The binder covers a patch of Aerococcus acylphosphatase where two loops lie side by side, one presenting a proline and a phenylalanine, the other a valine between two glycines. An arginine on a strand borders the patch, as do a histidine and an asparagine on helices. All structures and binding effects here are computed predictions, and experiments might show something different.

Target sequence: MKTYRLNVIGRVQGVGYRNSTTFIGEKMGLAGSARNLEDGSVEVIVQASEDQLNDFIRALKDQHTNPFARVDGVQLMETFESEKMTKFTAIY

Starting binder, 66 residues in three helices: SKEAAKFIKAAREETADLLMKKKPKKALKVFKKYLKKLRKKFGGDKEAEKEMEKMLKSLKKILAEN

Co-folded model of the target and the binder:
């Protein structure tokens, strides 16, 4: 299943952004995960079509997704095939 | 309204700072004070009130999950 690894940069830790990300994924019917990295960024794994990925990234950047986060950038780090995931979960 | 937008930005930034400092109860208290001031100062700006009310809803959700 086509899988994307994204890196979300900005004021995105300590403000509930990981949980906001899981909410977006669940609302869009997507599976994946969100994890805080030690450099202050959030790693997001998402399984989606290209069109769904574009909509998902737009939602990640939307100020209304989490009004207390500030997303400075979303970088696509990797595209790969992986086993189908069934949930969108916050990790660690 | 430009003035209301600046006010909302100040509320957001102070609230986010308190959340990052792991002071969620104080963050809620401070945000509610900003909302009260917004209603007094910008009481005719219904869009600004709606925006801050949405932010309060999000803040309460963040606190319930933490």
């Amino acid at each position: 299943m086509k899988t994307y690894r994204l890196n979300v940069i900005g004021r995105v830790q300590g403000v509930g952004y990981r949980n906001s990300t899981t909410f977006i994924g669940e609302k869009m019917g997507l599976a994946g995960s969100a994890r805080n990295l030690e450099d202050g960024s959030v790693e997001v794994i998402v399984q989606a079509s290209e069109d769904q990925l574009n909509d998902f990234i737009r939602a990640l950047k939307d100020q209304h997704t989490n009004p207390f986060a500030r997303v400075d950038g979303v970088q696509l780090m990797e595209t790969f095939e992986s086993e189908k995931m069934t949930k969108f979960t916050a990790i660690y | 309204s430009k003035e209301a937008a600046k006010f909302i930005k100040a509320a957001r930034e102070e609230t986010a700072d308190l959340l990052m400092k792991k002071k969620p109860k104080k963050a809620l208290k401070v945000f509610k004070k900003y909302l009260k001031k917004l209603r007094k100062k910008f009481g005719g700006d219904k869009e600004a009130e709606k925006e801050m009310e949405k932010m309060l809803k999000s803040l309460k959700k963040i606190l319930a999950e933490n």

Target residues are always called the target's, and all others belong to the binder. At the outset, Arg12, Thr15, Ala16 and Leu19 of helix 1, Phe31 of helix 2, and Met55, Leu59 and Ile62 of helix 3 surround the target's Phe68. Arg12, Met55 and Ser58 meet the target's Pro67, with Arg12 hydrogen-bonding to its backbone. Glu13 forms a salt bridge with the target's Arg11, and Glu65 a hydrogen bond with the target's Asn19. Each step starts from the incumbent, the best design so far, and is compared with it.

Step 1 puts arginine in place of Lys2 and valine in place of Met20, which is predicted to improve binding. Position 2 has no lasting contact with the target either way. On helix 1, Met20 lies against the target's Arg11 and Val15, while the shorter valine reaches only the arginine. The contacts do not explain the gain, and neither replacement can be credited alone. Both carry forward.

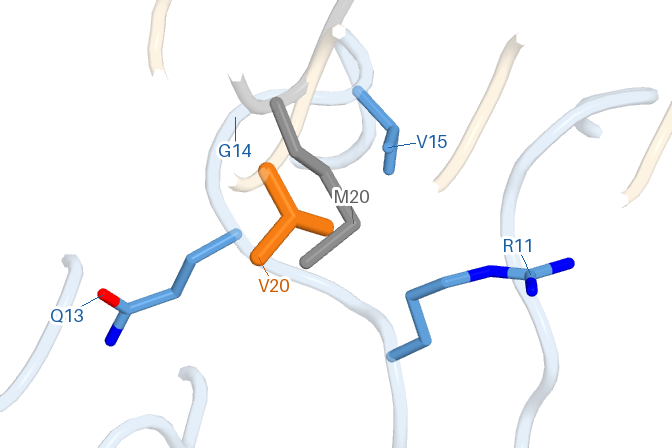
Valine in place of Met20 near the target's Arg11 and Val15, with the old side chain gray, the new one orange and target residues blue. Dashes in these pictures mark polar contacts in a single prediction; the text follows the consensus of the predictions, so the two can differ.

Step 2 brings arginine in place of both Lys29 and Lys54. In a word, the prediction is better. Position 29 on helix 2 stays off the interface. On helix 3, where Lys54 has no regular partner, Arg54 hydrogen-bonds to the backbone of the target's His64. Arginine's broad guanidinium group may reach a backbone carbonyl more readily than lysine's amine does, though the two replacements are not separated. This variant becomes the incumbent.

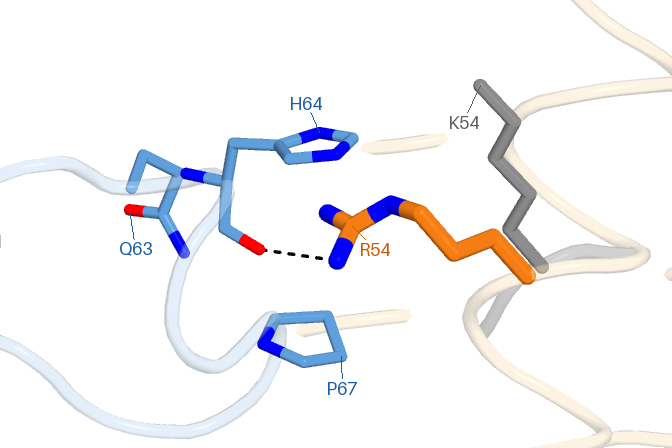
Arginine in place of Lys54, with the target's Gln63, His64 and Pro67.

In step 3, where alanine stands in place of Met55 and tyrosine in place of Ser58, predicted affinity slips. Ala55 still touches the target's Pro67 and Phe68. Tyr58 keeps the contact with that proline and adds a hydrogen bond to the backbone of the target's Thr65, while Phe31 regains a lapsed contact with the target's Phe68. Losing methionine's nonpolar bulk may outweigh these additions, or tyrosine may fit awkwardly. The incumbent stays.

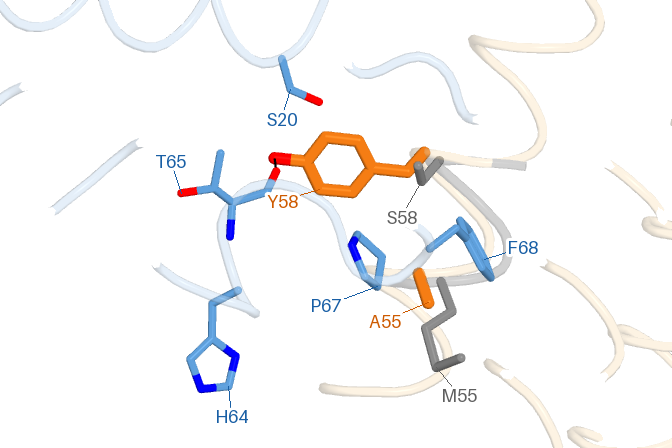
Tyrosine in place of Ser58 and alanine in place of Met55, by the target's Thr65, Pro67 and Phe68.

The step 4 variant has isoleucine in place of Glu49, glutamine in place of Arg54, alanine in place of Leu59 and serine in place of Glu65. It is expected to bind far less strongly. Ile49 is off the interface, Ala59 still meets the target's Phe68, and Ser65 keeps the hydrogen bond to the target's Asn19. Gln54, however, loses the bond to the target's His64. Ala16, Met55 and Ile62 also come away from the target's Arg11, Phe68 and Val15 respectively, as Phe31 and Lys61 pick up its Phe68 and Phe23. This suggests a shifted binder, perhaps because the tether at position 54 is gone. None of the four is kept.

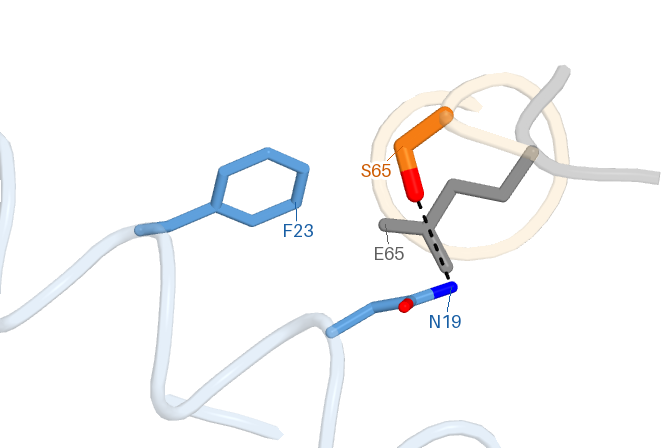
Serine in place of Glu65 near the target's Asn19 and Phe23, with the old binder laid onto the new pose.

Step 5 tests glutamine in place of Ala16 and serine in place of Arg54; computed verdict, strongly detrimental. Gln16 retains alanine's contacts and adds hydrogen bonds to the target's Arg11 and the backbone of its Phe68. Arg12 gains a bond to the target's Gln63, and Phe31 touches its Phe68. Yet the Glu13 salt bridge breaks, Ser54 does not reach the target's His64, and Ile62 leaves the target's Val15. The new hydrogen bonds seem a poor trade for these interactions, and the incumbent holds.

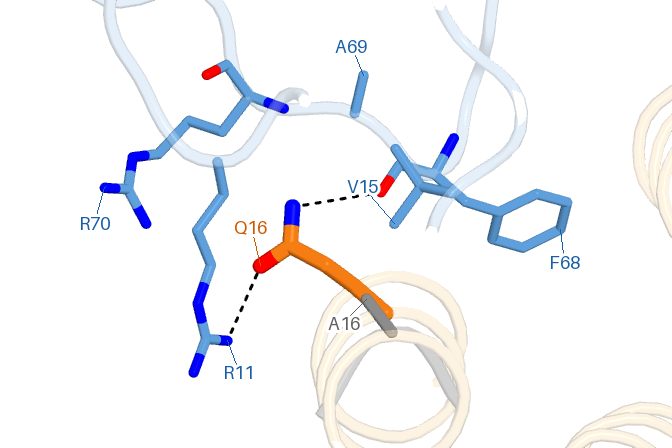
Glutamine in place of Ala16, among the target's Arg11, Val15 and Phe68.

Step 6 assesses arginine in place of Met55 with tyrosine in place of Ser58, and modelled binding is far weaker than the incumbent's. No reliable bound arrangement emerges, so the new contacts are unknown. Step 3 has the same tyrosine with alanine at position 55 and suffers less, which points to the arginine. A large charged group is probably hard to bury against the target's nonpolar Pro67 and Phe68. The pair is dropped.

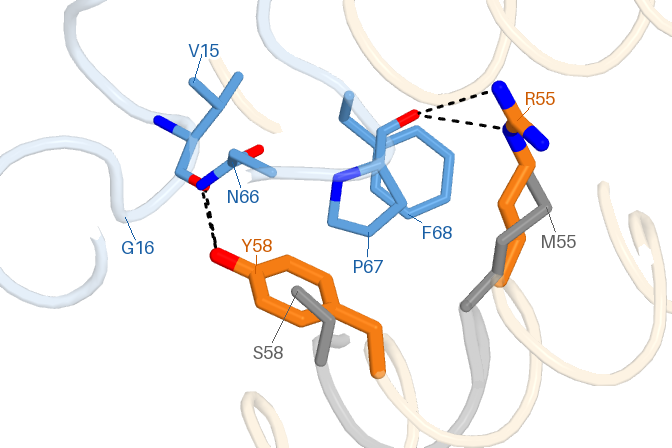
Tyrosine in place of Ser58 and arginine in place of Met55, with the target's Asn66, Pro67 and Phe68.

Step 7, lysine in place of Glu13 and glutamate in place of Ile62, is predicted to impair binding severely. Lys13 gives up the salt bridge to the target's Arg11, whose positive charge it now shares. Ile62 rests on the target's Val15 and Gly16, whereas Glu62 touches only the glycine, and Arg54 also loses its backbone hydrogen bond. Both the charge reversal and a carboxylate beside a nonpolar loop could contribute. Neither is retained.

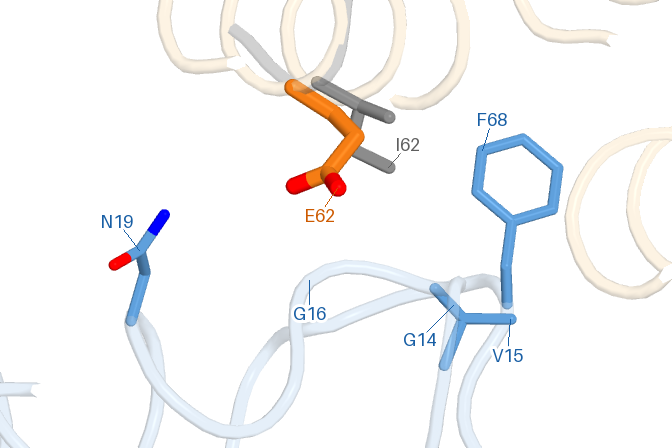
Glutamate in place of Ile62, near the target's Val15, Gly16 and Asn19.

Step 8 combines glutamine in place of Ala16 with phenylalanine in place of Met55. Summed up briefly, the prediction is much worse. In the incumbent both positions touch the target's Phe68, but the variant cannot be placed with confidence. Enlarging two walls of the pocket may leave too little room for that ring. The incumbent is unchanged.

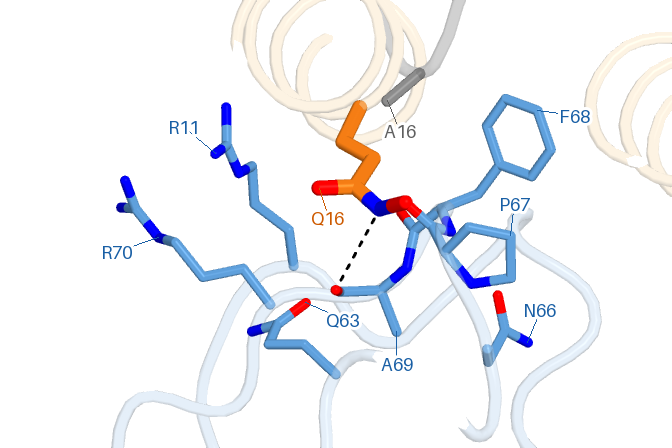
Glutamine in place of Ala16, with the target's Arg11, Pro67 and Phe68.

Step 9 has alanine in place of Glu3, arginine in place of Lys6, isoleucine in place of Ser58 and alanine in place of Leu59. With these replacements, computed affinity climbs. Positions 3 and 6 do not engage the target. Ser58 touches only the target's Pro67, but Ile58 spans its Pro67 and Phe68, a plausible gain from laying a branched hydrocarbon against two rings. Ala59 stays in contact with that phenylalanine, and Phe31 returns to it. Arg12 loses its backbone hydrogen bond and sits near the like charge of the target's Arg11, apparently a bearable cost. All four enter the incumbent, their separate shares unknown.

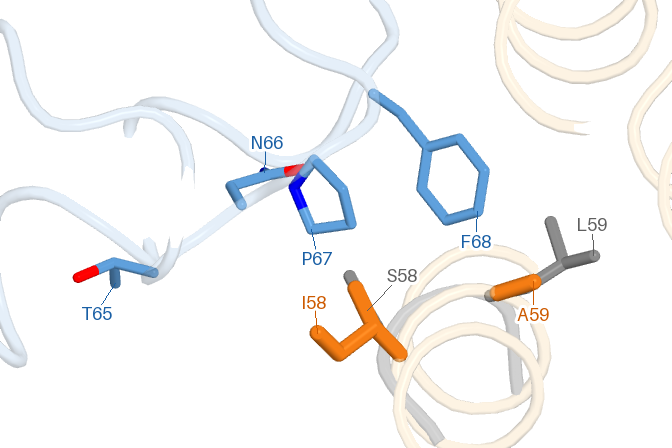
Isoleucine in place of Ser58 and alanine in place of Leu59, beside the target's Pro67 and Phe68.

The step 10 variant, with histidine in place of Asp17 and arginine in place of Ala59, is expected to bind much less strongly. Its position on the target is uncertain. Asp17 on helix 1 has no steady partner in the incumbent, while Ala59 borders the target's Phe68. A long charged side chain in that nonpolar pocket is therefore the likelier cause. The variant is set aside.

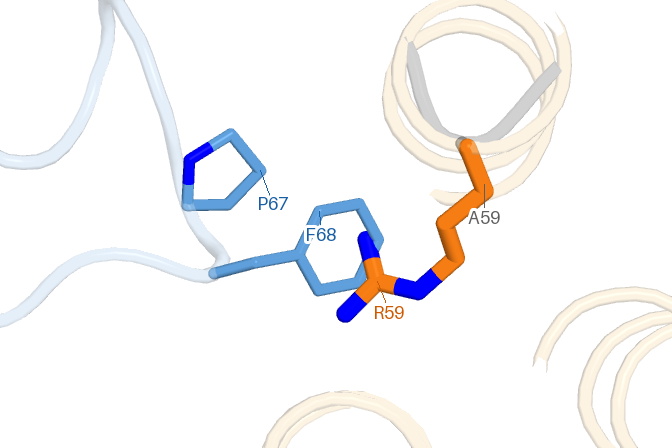
Arginine in place of Ala59 by the target's Pro67 and Phe68, with the variant laid onto the incumbent's pose.

Step 11 tests glutamate in place of Arg12, serine in place of Asp17, glutamine in place of Val20 and serine in place of Arg54; predicted verdict, heavily detrimental. No trustworthy complex results. In the incumbent, Arg12 lies along the target's Pro67 and Phe68, Val20 touches its Arg11, and Arg54 holds its His64 through packing and hydrogen bonds to both backbone and side chain. Glutamate might ease the repulsion at position 12, but shortening both arginines probably costs more. Nothing carries forward.

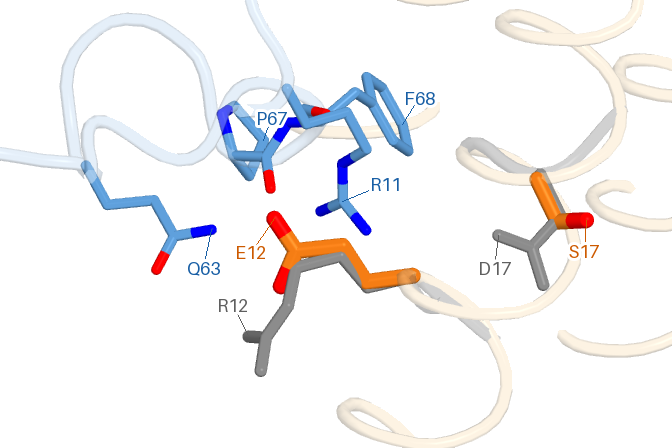
Glutamate in place of Arg12 and serine in place of Asp17, overlaid on the incumbent's pose near the target's Arg11, Pro67 and Phe68.

Under assessment in step 12 are tryptophan in place of Arg12, glutamate in place of Arg54, glutamine in place of Met55 and methionine in place of Ile62. Modelled binding is far weaker than the incumbent's, and the geometry is too uncertain to read. The old residues contact the target's Val15, His64, Pro67 and Phe68, so much of the interface changes at once. Glutamate cannot donate the hydrogen bond that Arg54 offers the target's backbone, and glutamine makes position 55 polar, but the blame cannot be assigned. The incumbent remains.

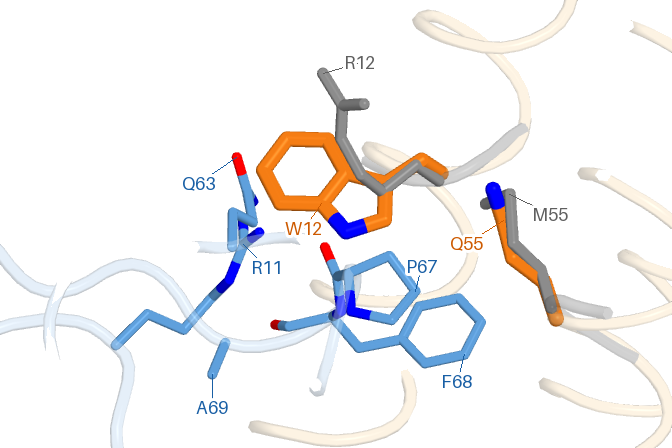
Tryptophan in place of Arg12 and glutamine in place of Met55, laid onto the incumbent's pose with the target's Arg11, Pro67 and Phe68.

Step 13 puts asparagine in place of Asp17 and lysine in place of Ala59, which is predicted to impair binding greatly. No dependable pose is found. As in step 10, a change at the noncontacting position 17 accompanies a positive charge next to the target's Phe68. The repeat suggests that position 59 needs to stay nonpolar, although both variants also lose Asp17. Both replacements are discarded.

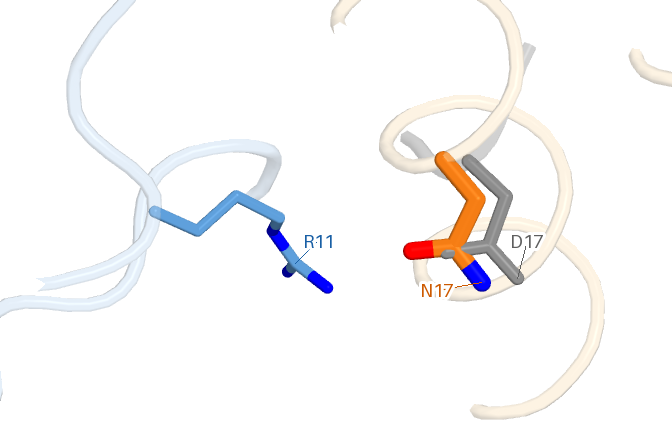
Asparagine in place of Asp17 near the target's Arg11, with the variant superposed on the incumbent's pose.

Step 14 has alanine in place of Leu19 and glutamate in place of Met55. In short, the computed result is far worse. Both original residues enclose the target's Phe68, and the variant has no well-defined placement. Trimming one wall of the pocket and charging another would plausibly spoil the ring's shelter from water. The incumbent stands.

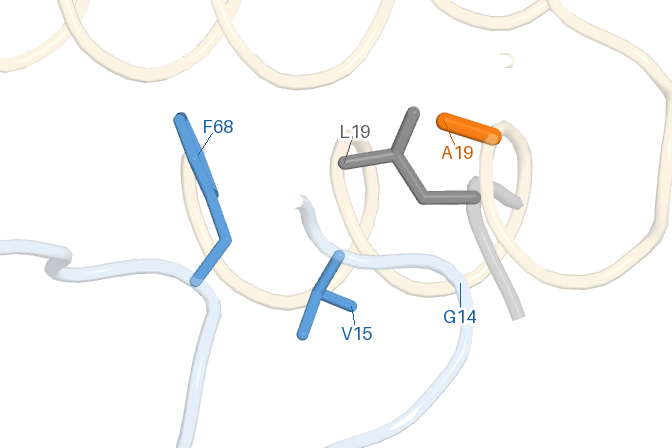
Alanine in place of Leu19, laid onto the incumbent's pose beside the target's Gly14, Val15 and Phe68.

In step 15, where tyrosine is in place of Arg54 and glycine in place of Met55, predicted affinity falls. Tyr54 exchanges the hold on the target's His64 for a hydrogen bond to the backbone of its Thr65 and contact with its Pro67. Gly55 only grazes the target's Pro67 and Phe68. Glycine probably leaves a gap and may loosen helix 3, and the tyrosine does not appear to compensate. Neither is adopted.

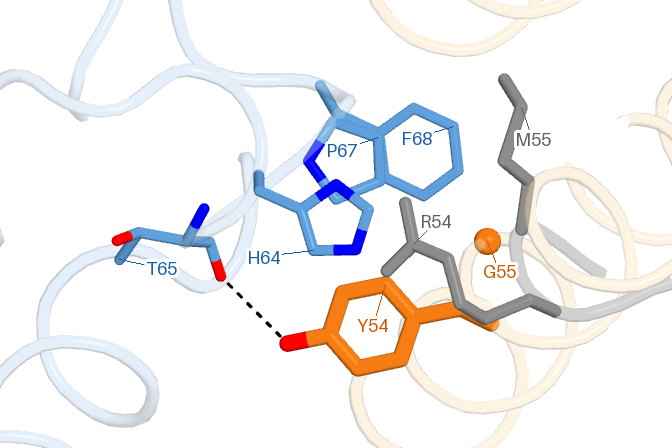
Tyrosine in place of Arg54 and glycine in place of Met55, with the target's His64, Thr65, Pro67 and Phe68.

The step 16 variant carries tyrosine in place of Arg12, glutamate in place of Asp17, isoleucine in place of Phe31 and threonine in place of Ile62. It is expected to bind far less strongly, and its contacts cannot be read reliably. In the incumbent, Arg12 and Phe31 flank the target's Phe68 and Ile62 covers its Val15. Smaller residues at 31 and 62 may thin this nonpolar cover, though the other replacements could matter too. The incumbent is retained.

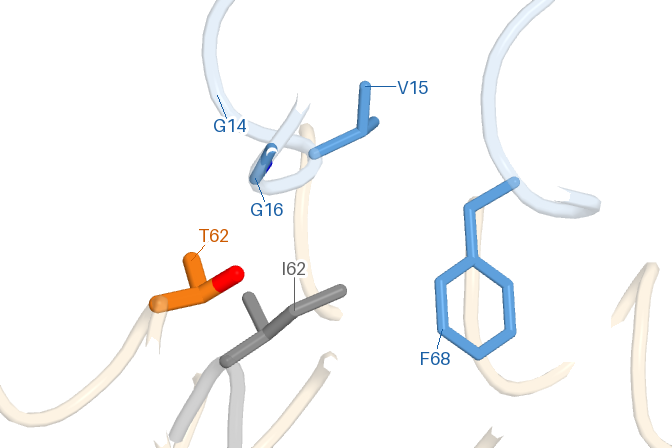
Threonine in place of Ile62, with the target's Gly14, Val15, Gly16 and Phe68.

Step 17 tests asparagine in place of Lys9, arginine in place of Lys33, valine in place of Leu63 and serine in place of Glu65; computed verdict, beneficial. The first three positions make no persistent target contact, and Ser65 only brushes the target's Asn19, to which Glu65 hydrogen-bonds. Meanwhile Arg12 leaves the target's Arg11 and Phe68 and recovers its bond to the backbone of the target's Pro67. Less repulsion and the restored bond may explain the gain, but which replacement brings them about is unclear. All four join the incumbent.

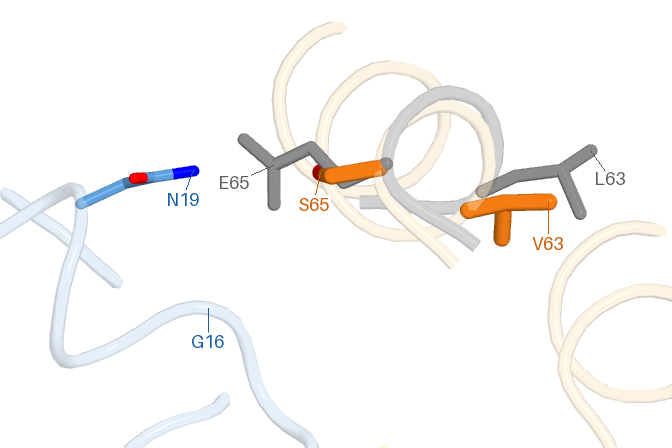
Serine in place of Glu65 and valine in place of Leu63, near the target's Gly16 and Asn19.

Step 18 assesses glutamate in place of Lys37 and histidine in place of Lys46, and predicted binding is about on par with the incumbent's. These positions, on helices 2 and 3, have no steady contact with the target before or after, which fits the indifference to their charge. The incumbent stays.

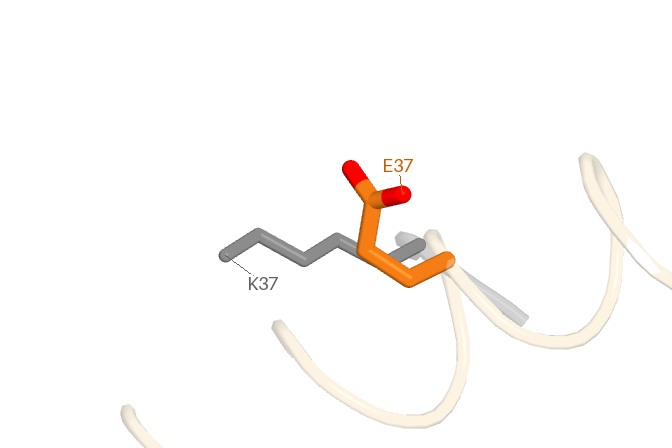
Glutamate in place of Lys37, with no target residue close enough to draw.

The best design overall is that of step 17, which also carries the replacements from steps 1, 2 and 9. It is predicted to bind far better than the starting binder, and its interface is modelled with confidence.

Final sequence: SRAAARFINAAREETADLLVKKKPKKALRVFKRYLKKLRKKFGGDKEAEKEMERMLKIAKKIVASN

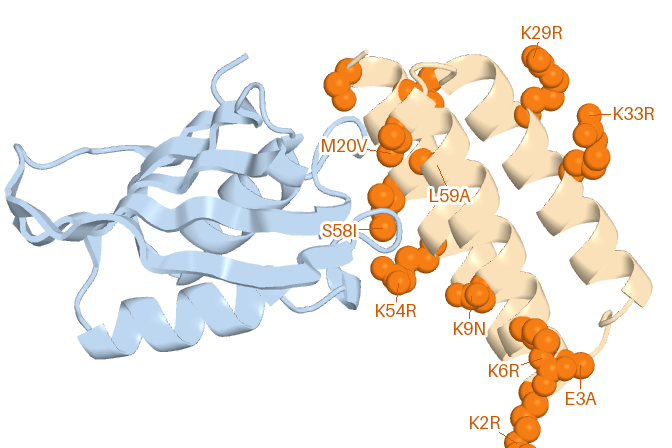
The whole final complex, with the target pale blue, the binder pale orange and side chains that differ from the start as orange spheres.

The predictions favor, above all, a nonpolar pocket around the target's Phe68, built from Thr15, Ala16, Leu19, Phe31, Met55, Ile58 and Ala59. They favor a small residue at 16, methionine at 55 and isoleucine at 58 to cover the target's Pro67 as well, and a nonpolar residue at 59, where alanine suffices. Ile62 extends the hydrophobic cover over the target's Val15 and Gly16. At the rim, the preferred arrangement has an acid at 13 paired with the target's Arg11, Val20 resting against that same residue, and arginines at 12 and 54 bonding to the target's backbone at Pro67 and His64. A hydrogen bond from position 65 to the target's Asn19 appears dispensable.

Because the replacements come in groups, the cautions are inferences too. The predictions disfavor charge at 55, 59 or 62, a positive residue at 13, glutamine at 16 and tyrosine at 58. Every variant that gives up Arg54 or Met55 is computed to bind more weakly, even when it gains hydrogen bonds elsewhere.